# Fitting an antibody to an anti-sigma-factor antagonist

Let's begin with a tryptophan. It sat on a helical patch of our target, the anti-sigma-factor antagonist from Thermincola potens, with isoleucines, leucines and glutamates for neighbours. Facing it was an antibody Fv, with a heavy chain (HC) and a light chain (LC). Every structure and binding outcome I'll describe was predicted by a model, and none was measured.

Here is the target: MCMLQINRAETGETVQISLSGDLDISSVNIFRRCTDDLCSDAREIHFDLSGLEFIDSTGVGALAEMVDLLEGKGYKVKFTNITDDIYEILEIIGLPQWLGEEKFYRQNE

And here is the starting binder: VH: QVQLVQSGAEVKKPGSSVKVSCKASGGTYEFYVDSWVRQAPGQGLEWMGGIFPVFGLRNYAQKFQGRVTITADESTSTAYMELSSLRSEDTAVYYCARLEVDLSDNWEEYWGRGTLVTVSS VL: DIQMTQSPSTLSASVGDRVTITCRASEGIEKFLAWYQQKPGKAPKLLIYKASTLYSGVPSRFSGSRSGTEFTLTISSLQPDDFATYYCQQYKKIPQTFGGGTKVEIK

Here is the predicted structure of the unmutated complex.
Amino acid sequence: MCMLQINRAETGETVQISLSGDLDISSVNIFRRCTDDLCSDAREIHFDLSGLEFIDSTGVGALAEMVDLLEGKGYKVKFTNITDDIYEILEIIGLPQWLGEEKFYRQNE
Amino acid sequence: QVQLVQSGAEVKKPGSSVKVSCKASGGTYEFYVDSWVRQAPGQGLEWMGGIFPVFGLRNYAQKFQGRVTITADESTSTAYMELSSLRSEDTAVYYCARLEVDLSDNWEEYWGRGTLVTVSS
Amino acid sequence: DIQMTQSPSTLSASVGDRVTITCRASEGIEKFLAWYQQKPGKAPKLLIYKASTLYSGVPSRFSGSRSGTEFTLTISSLQPDDFATYYCQQYKKIPQTFGGGTKVEIK
């Protein structure tokens, strides 16, 4: 629905984190905790955004904060399966340009 | 409505440094990028670098890497560009520009009037 | 870095002429191109962003288009206020880069 749901799955050294629903001021704290207690073998964190229906400026800020946090800990970070609607919002803010386009993958990439 | 007020013209000797300020008034958007663009006399526009303060991000053109430092003081709404090891080729007008965006696809762009920096012996 | 090749470098035209300025990117930049107008002693003014979106307050005689990596600024009927230098700028990748400029002069 509009409530943010997060599913986490670990495969080898990759942690897949799938977001569904809305990432906004009401749900951002759910997102901020999604990498709590990562296993020591994890090297890459992949955020699957295919189920993300809405994001506001607080949500965009949370994505940037998460990249900074995880890269500071030595993880490689990617956002995958980004829908056209969400990607346009990220483009308006300029997030891929400033964080590195190699971290952002649209659907069918 | 944002107004960008830049510090005044400067005359500098080769090898010295210059620090140009750009004070913003009226802006309230959380998401903005401040960019620095220079223009040598009779020449085109050249992007030097920028700062995205809310994310703590700074990027510089490779040509200026190691000589330019772009900073922001959010408490005074002022951005700074410092260029060191000045050469005569650095004589130019230095512009600050601010792009403000929100998620309603509002694109607001503002430019300072420019700061002439003259490097001569 | 993405090179922006702008042409022509100088263009002579009369009031009422249709003026076309082109800019070619050295690699794909999608729609992330802006057009600026600059008059002597003044800061650049944004005309168009996202290749074809008219900036607020810009006269409708200005338009932009894209074909692959080639971008075009068109002034449908040149006015006296339009004699200026025009720059394209890509903002797809850092460092952002400008074209070399096109000076539109009175014929």

Numbering runs sequentially along each chain. Binder residues carry HC or LC, and all others are the target's.

Our tryptophan was Trp98. At the outset, HC CDR-H2 lay against it, CDR-H3 covered Ile92 and Ile93, and the LC met Glu91, Gln97 and Glu101. In each round, a script made substitutions in the best design so far, which I'll call the template.

## Round 1: HC L99H

Relative to the template, HC L99H made the Fv a better predicted binder. Neither side chain at this CDR-H3 position touched the target steadily. Elsewhere, HC Asn59 gained a hydrogen bond to the Trp98 backbone, and LC Lys92 no longer crowded the like charge of Arg106. Any benefit was presumably indirect, perhaps through loop shape. This became the template.

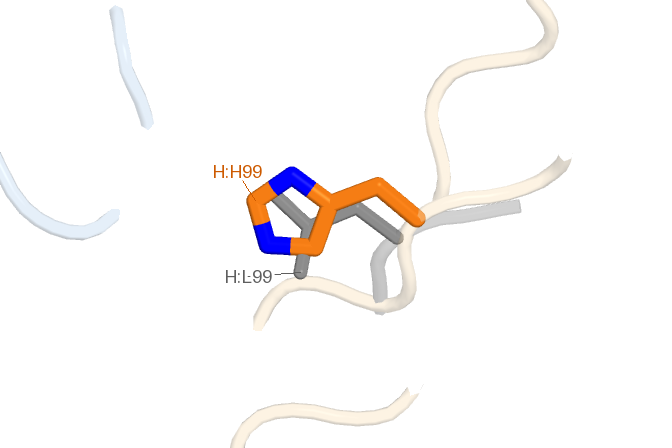
HC L99H, with no target residue near enough to draw; close-ups show old side chains in gray, new ones in orange and target residues in blue. Here and below, any dashes link polar atoms that lie close in one sampled model; a bond that most other predictions lack is treated as absent in the text.

## Round 2: HC F52Y and LC K92Y

The binder with HC F52Y and LC K92Y was a stronger predicted hit than the template. In CDR-H2, HC Tyr52 kept the phenylalanine's contacts with Ile93 and Trp98 and added a hydrogen bond to the Ile93 backbone, as a ring bearing a hydroxyl can. In CDR-L3, LC Tyr92 still rested on Glu101 but gave up the lysine's salt bridge. We can't divide the credit, and both went forward.

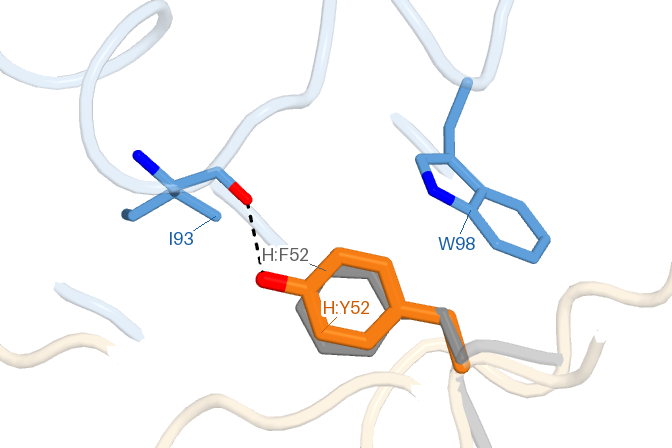
HC F52Y with the target's Ile93 and Trp98.

## Round 3: LC F32Y/I94P

The LC F32Y/I94P change seemed to do nothing for predicted binding. In CDR-L1, LC Phe32 had leaned on Glu91, and the tyrosine hydrogen-bonded to both Glu91 and Glu101. LC Pro94 met Trp98, as the isoleucine had. LC Glu30 also came near Glu101, a repulsion that may have offset the new bonds. The template stayed.

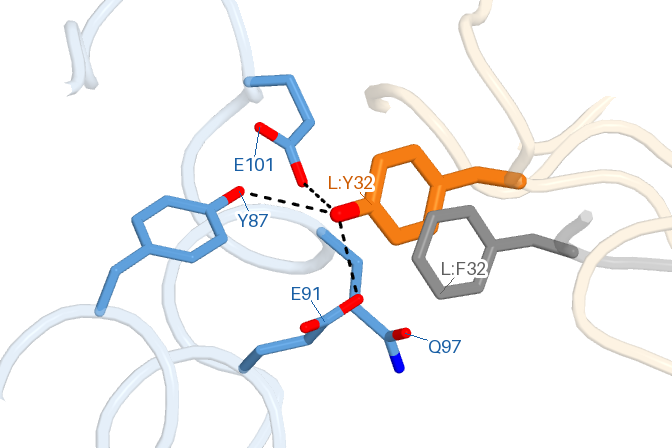
LC F32Y with Tyr87, Glu91, Gln97 and Glu101.

## Round 4: HC F31I/L57V and LC Y92R

The variant with HC F31I/L57V and LC Y92R showed reduced predicted binding. In CDR-H1, HC Ile31 kept Ser57 but lost the phenylalanine's contact with Ile93, and HC Glu30 dropped a hydrogen bond it had been making to Ser57. The shorter HC Val57 kept Trp98 but lost Leu99. LC Arg92 formed a salt bridge with Glu101, which apparently couldn't repay those losses. Nothing was kept.

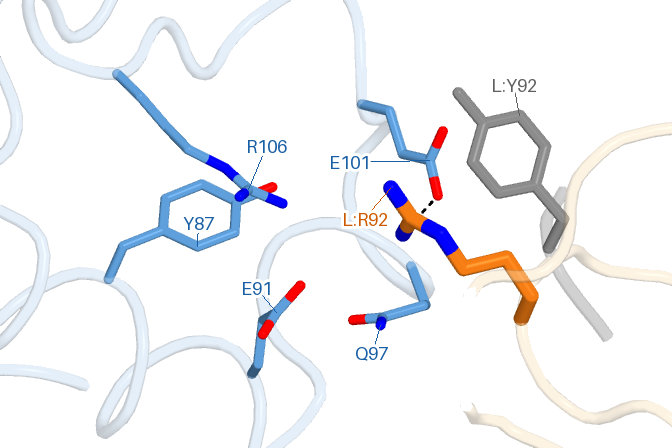
LC Y92R with Glu91, Glu101, Arg106 and nearby target residues.

## Round 5: HC N59W/D102E

With HC N59W/D102E, the predicted hold on the target was far looser. HC Trp59 kept the asparagine's bond to the Trp98 backbone and even reached Leu99. But the binder shifted, and HC Tyr52 and HC Leu57 both came off Trp98. HC residue 102 only grazed Ile92 either way, so I suspect the bulky indole, though it wasn't tested alone. The template stood.

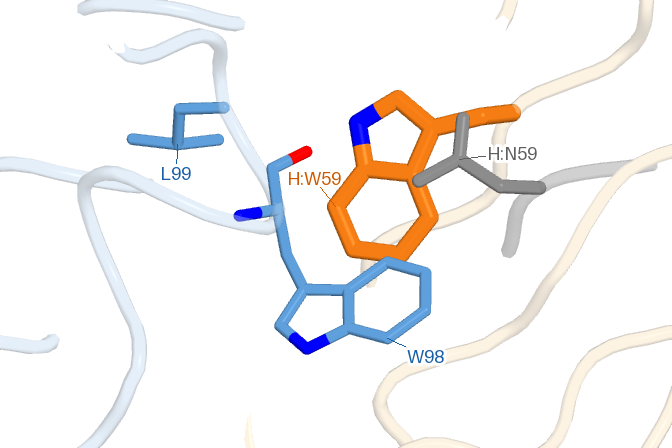
HC N59W with Trp98 and Leu99.

## Round 6: HC G50E and LC I94L

HC G50E with LC I94L made the Fv a far poorer predicted binder than the template. In CDR-H2, HC Glu50 pressed on Trp98, which the glycine had merely brushed, and LC residue 94 moved from Trp98 to Leu99. The binder repositioned, losing contacts from HC Glu30 to Ser57, HC Leu57 to Leu99 and HC Leu103 to Ile93. Perhaps the glycine had left room that Trp98 needed. Both substitutions were dropped.

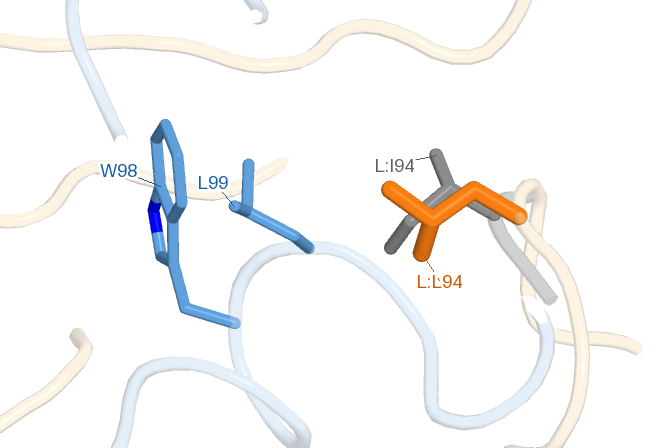
LC I94L with Trp98 and Leu99, the old binder overlaid on the new pose.

## Round 7: LC F32Y

The binder with LC F32Y alone was predicted to be a hit comparable to the template. The ring stayed against Glu91, and its hydroxyl added a hydrogen bond there. Why no gain? Polar groups give up water to pair with each other, so the exchange may have broken even. The template was unchanged.

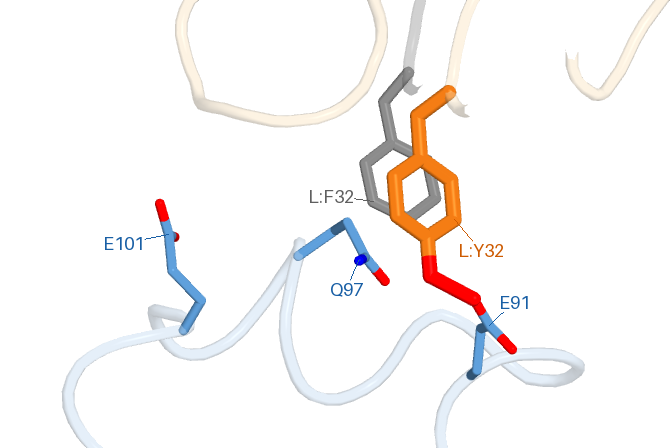
LC F32Y with Glu91, Gln97 and Glu101.

## Round 8: HC F31R and LC Y91W

HC F31R with LC Y91W seemed to hurt badly in the prediction. HC Arg31 kept Ile93 but lost Ser57. In CDR-L3, LC Trp91 settled against Gln97, which the tyrosine had hardly reached. The binder shifted, and HC His99 and HC Trp107 also engaged Gln97, while the same HC contacts vanished as in round 6. Contact with Gln97 looked a poor trade for them, and neither substitution stayed.

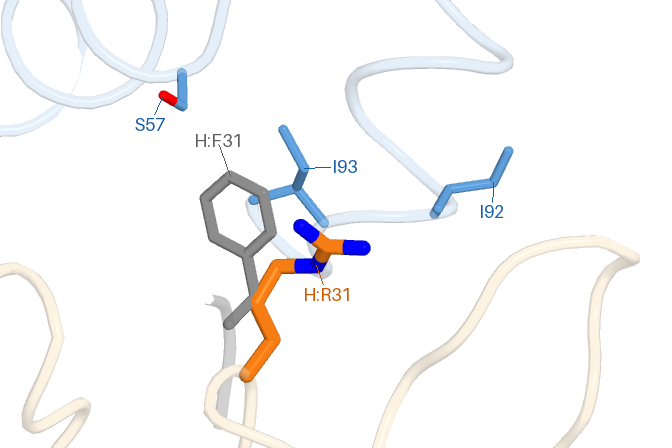
HC F31R with Ser57, Ile92 and Ile93.

## Round 9: HC E30Q

The HC E30Q variant showed reduced predicted binding. The glutamate had hydrogen-bonded to Ser57, whereas the glutamine found no steady partner. The two are nearly the same size, but a carboxylate is the stronger acceptor for a serine hydroxyl. With just one substitution involved, we can reasonably infer that this bond mattered. The glutamate stayed.

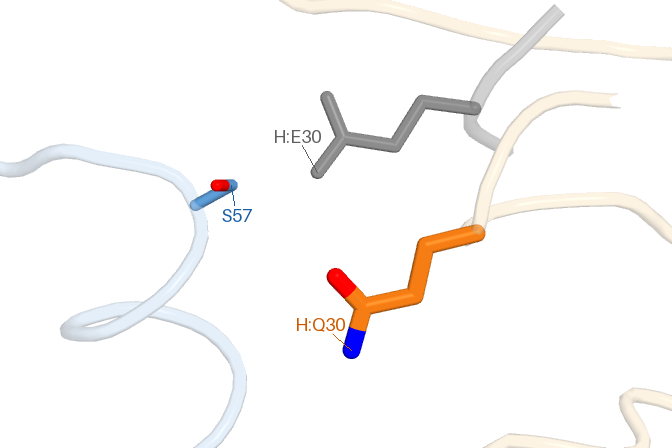
HC E30Q with Ser57.

## Round 10: HC V33T/V54I and LC F32Y

With HC V33T/V54I and LC F32Y, the predicted hold was tighter. In CDR-H1, HC Thr33 lay against Trp98, as the similarly shaped valine had. HC residue 54, in CDR-H2, made no lasting contact before or after. LC Tyr32 again bonded to Glu91 and now also touched Gln97. Since LC F32Y alone had been neutral, the gain probably needed at least one HC substitution, though the contacts don't explain how. All three entered the template.

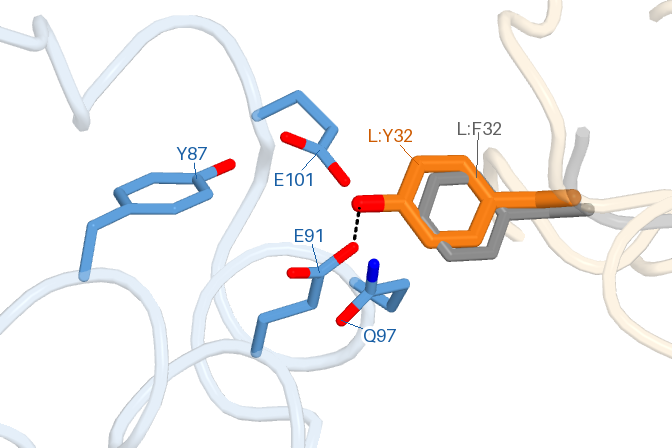
LC F32Y with Tyr87, Glu91, Gln97 and Glu101.

## Round 11: HC D105G/E108K

Relative to this template, HC D105G/E108K made a poorer predicted binder. Both positions were in CDR-H3. HC Asp105 had rested on Ile92, which glycine scarcely reached, and HC residue 108 had no steady contact with either charge. Lost packing, a floppier loop or the charge reversal could each have contributed. Neither was kept.

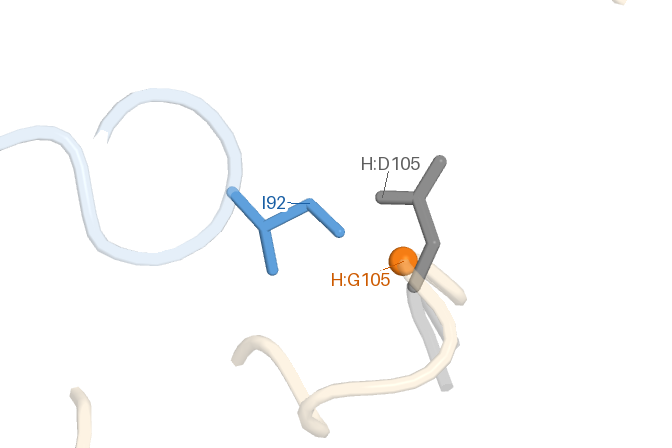
HC D105G with Ile92.

## Round 12: HC N59F/D105V and LC Y32R

The binder with HC N59F/D105V and LC Y32R was a far weaker predicted hit. HC Phe59, with no polar group on its ring, lost the backbone bond and most contact with Trp98. HC Val105 still met Ile92. LC Arg32 formed a salt bridge with Glu91 but left Gln97, and LC Lys31 lost its own bridge to Glu91, so the charge pair had merely changed hands. HC Phe55 also slid from Val60 and Gly61 toward Ala64 and Leu95. The template stood.

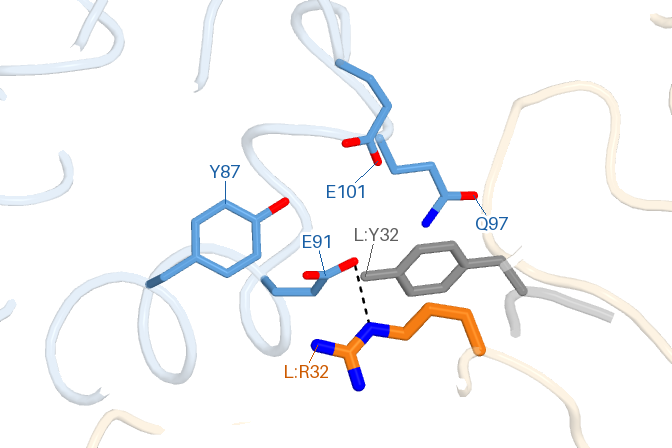
LC Y32R with Tyr87, Glu91, Gln97 and Glu101.

## Round 13: HC R58A

The HC R58A change seemed to hurt predicted binding. This CDR-H2 arginine had only skimmed Trp98, and alanine made no steady contact. HC Phe55 picked up Ala64 and Leu95, so the arginine may have helped position the loop, but the contacts leave the cause unclear. The arginine stayed.

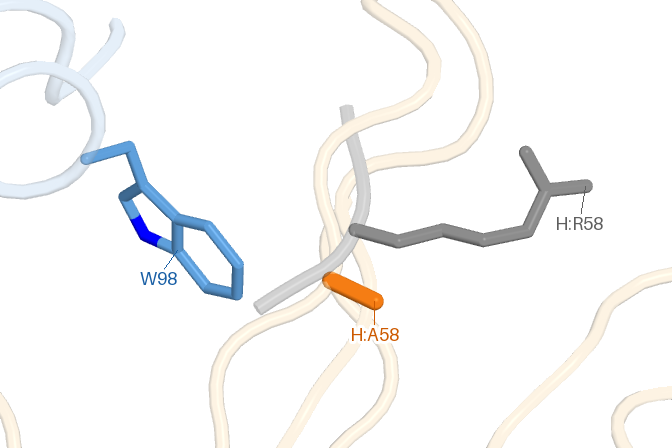
HC R58A with Trp98.

## Round 14: HC F31L/Y52H/L57I

The HC F31L/Y52H/L57I variant showed greatly reduced predicted binding. HC His52 preserved the tyrosine's contacts, backbone bond included. However, HC Leu31 made only glancing contact with Ser57 and Ile93, and HC Ile57 lost Leu99, just as valine had. The HC Glu30 hydrogen bond and LC Lys31 salt bridge went too. These conservative substitutions seemingly spoiled a fit that depended on shape, and none was kept.

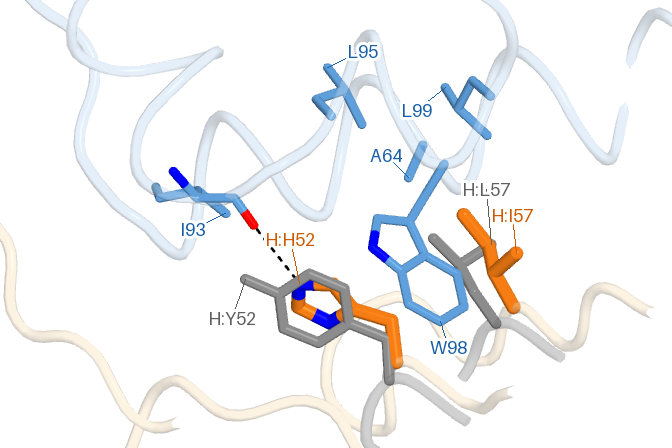
HC Y52H/L57I with Ala64, Ile93, Leu95, Trp98 and Leu99.

## Round 15: HC G50W and LC I94S

With HC G50W and LC I94S, the predicted hold was far looser. HC Trp50 pushed against Gln97 and Trp98, while LC Ser94 lost the isoleucine's faint contact with Gln97. The binder shifted, breaking the hydrogen bonds from HC Glu30 and HC Asn59 and bringing HC Asp105 near the like-charged Glu91. Crowding at HC position 50 would fit both this round and round 6, although LC Ile94 changed each time. Both substitutions were dropped.

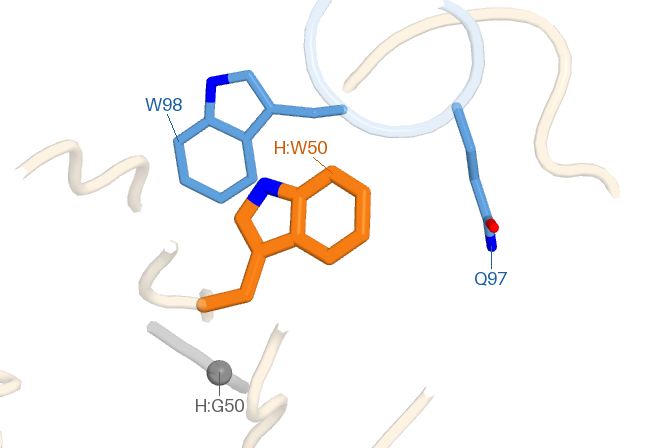
HC G50W with Gln97 and Trp98.

## The resulting design

The best design came from round 10 and carried HC V33T/F52Y/V54I/L99H and LC F32Y/K92Y. It was predicted to bind far better than the starting Fv, with a confidently modelled interface.

Here is its sequence: VH: QVQLVQSGAEVKKPGSSVKVSCKASGGTYEFYTDSWVRQAPGQGLEWMGGIYPIFGLRNYAQKFQGRVTITADESTSTAYMELSSLRSEDTAVYYCARHEVDLSDNWEEYWGRGTLVTVSS VL: DIQMTQSPSTLSASVGDRVTITCRASEGIEKYLAWYQQKPGKAPKLLIYKASTLYSGVPSRFSGSRSGTEFTLTISSLQPDDFATYYCQQYYKIPQTFGGGTKVEIK

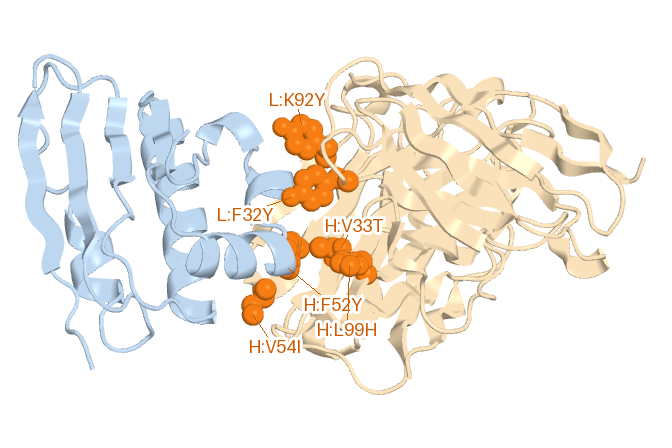
The final complex, with the target in pale blue, the binder in pale orange and side chains that differ from the start as orange spheres.

## What this target wants

So let's return to Trp98. The predictions favored surrounding it with HC Thr33, HC Tyr52, an HC Leu57 that also reached Leu99, and a compact, polar HC Asn59 bonded to its backbone. They favored leaving HC Gly50 small and HC Arg58 in place.

Around Ile92 and Ile93, they favored close packing from HC Phe31, HC Phe55, HC Val101, HC Leu103 and HC Asp105, with HC Tyr52 bonding to the Ile93 backbone. Ser57 preferred a carboxylate at HC position 30. On the acidic side, the best design set LC Lys31 and LC Tyr32 against Glu91, though phenylalanine at LC position 32 did about as well when compared directly, and it set LC Tyr92 against Glu101.

What should you avoid? The predictions went against designs with larger side chains at HC positions 50 or 59, without the ring at HC position 31, or with beta-branching at HC position 57, although each of those came with other substitutions. And in these models, a new salt bridge never rescued a design that had lost HC contacts.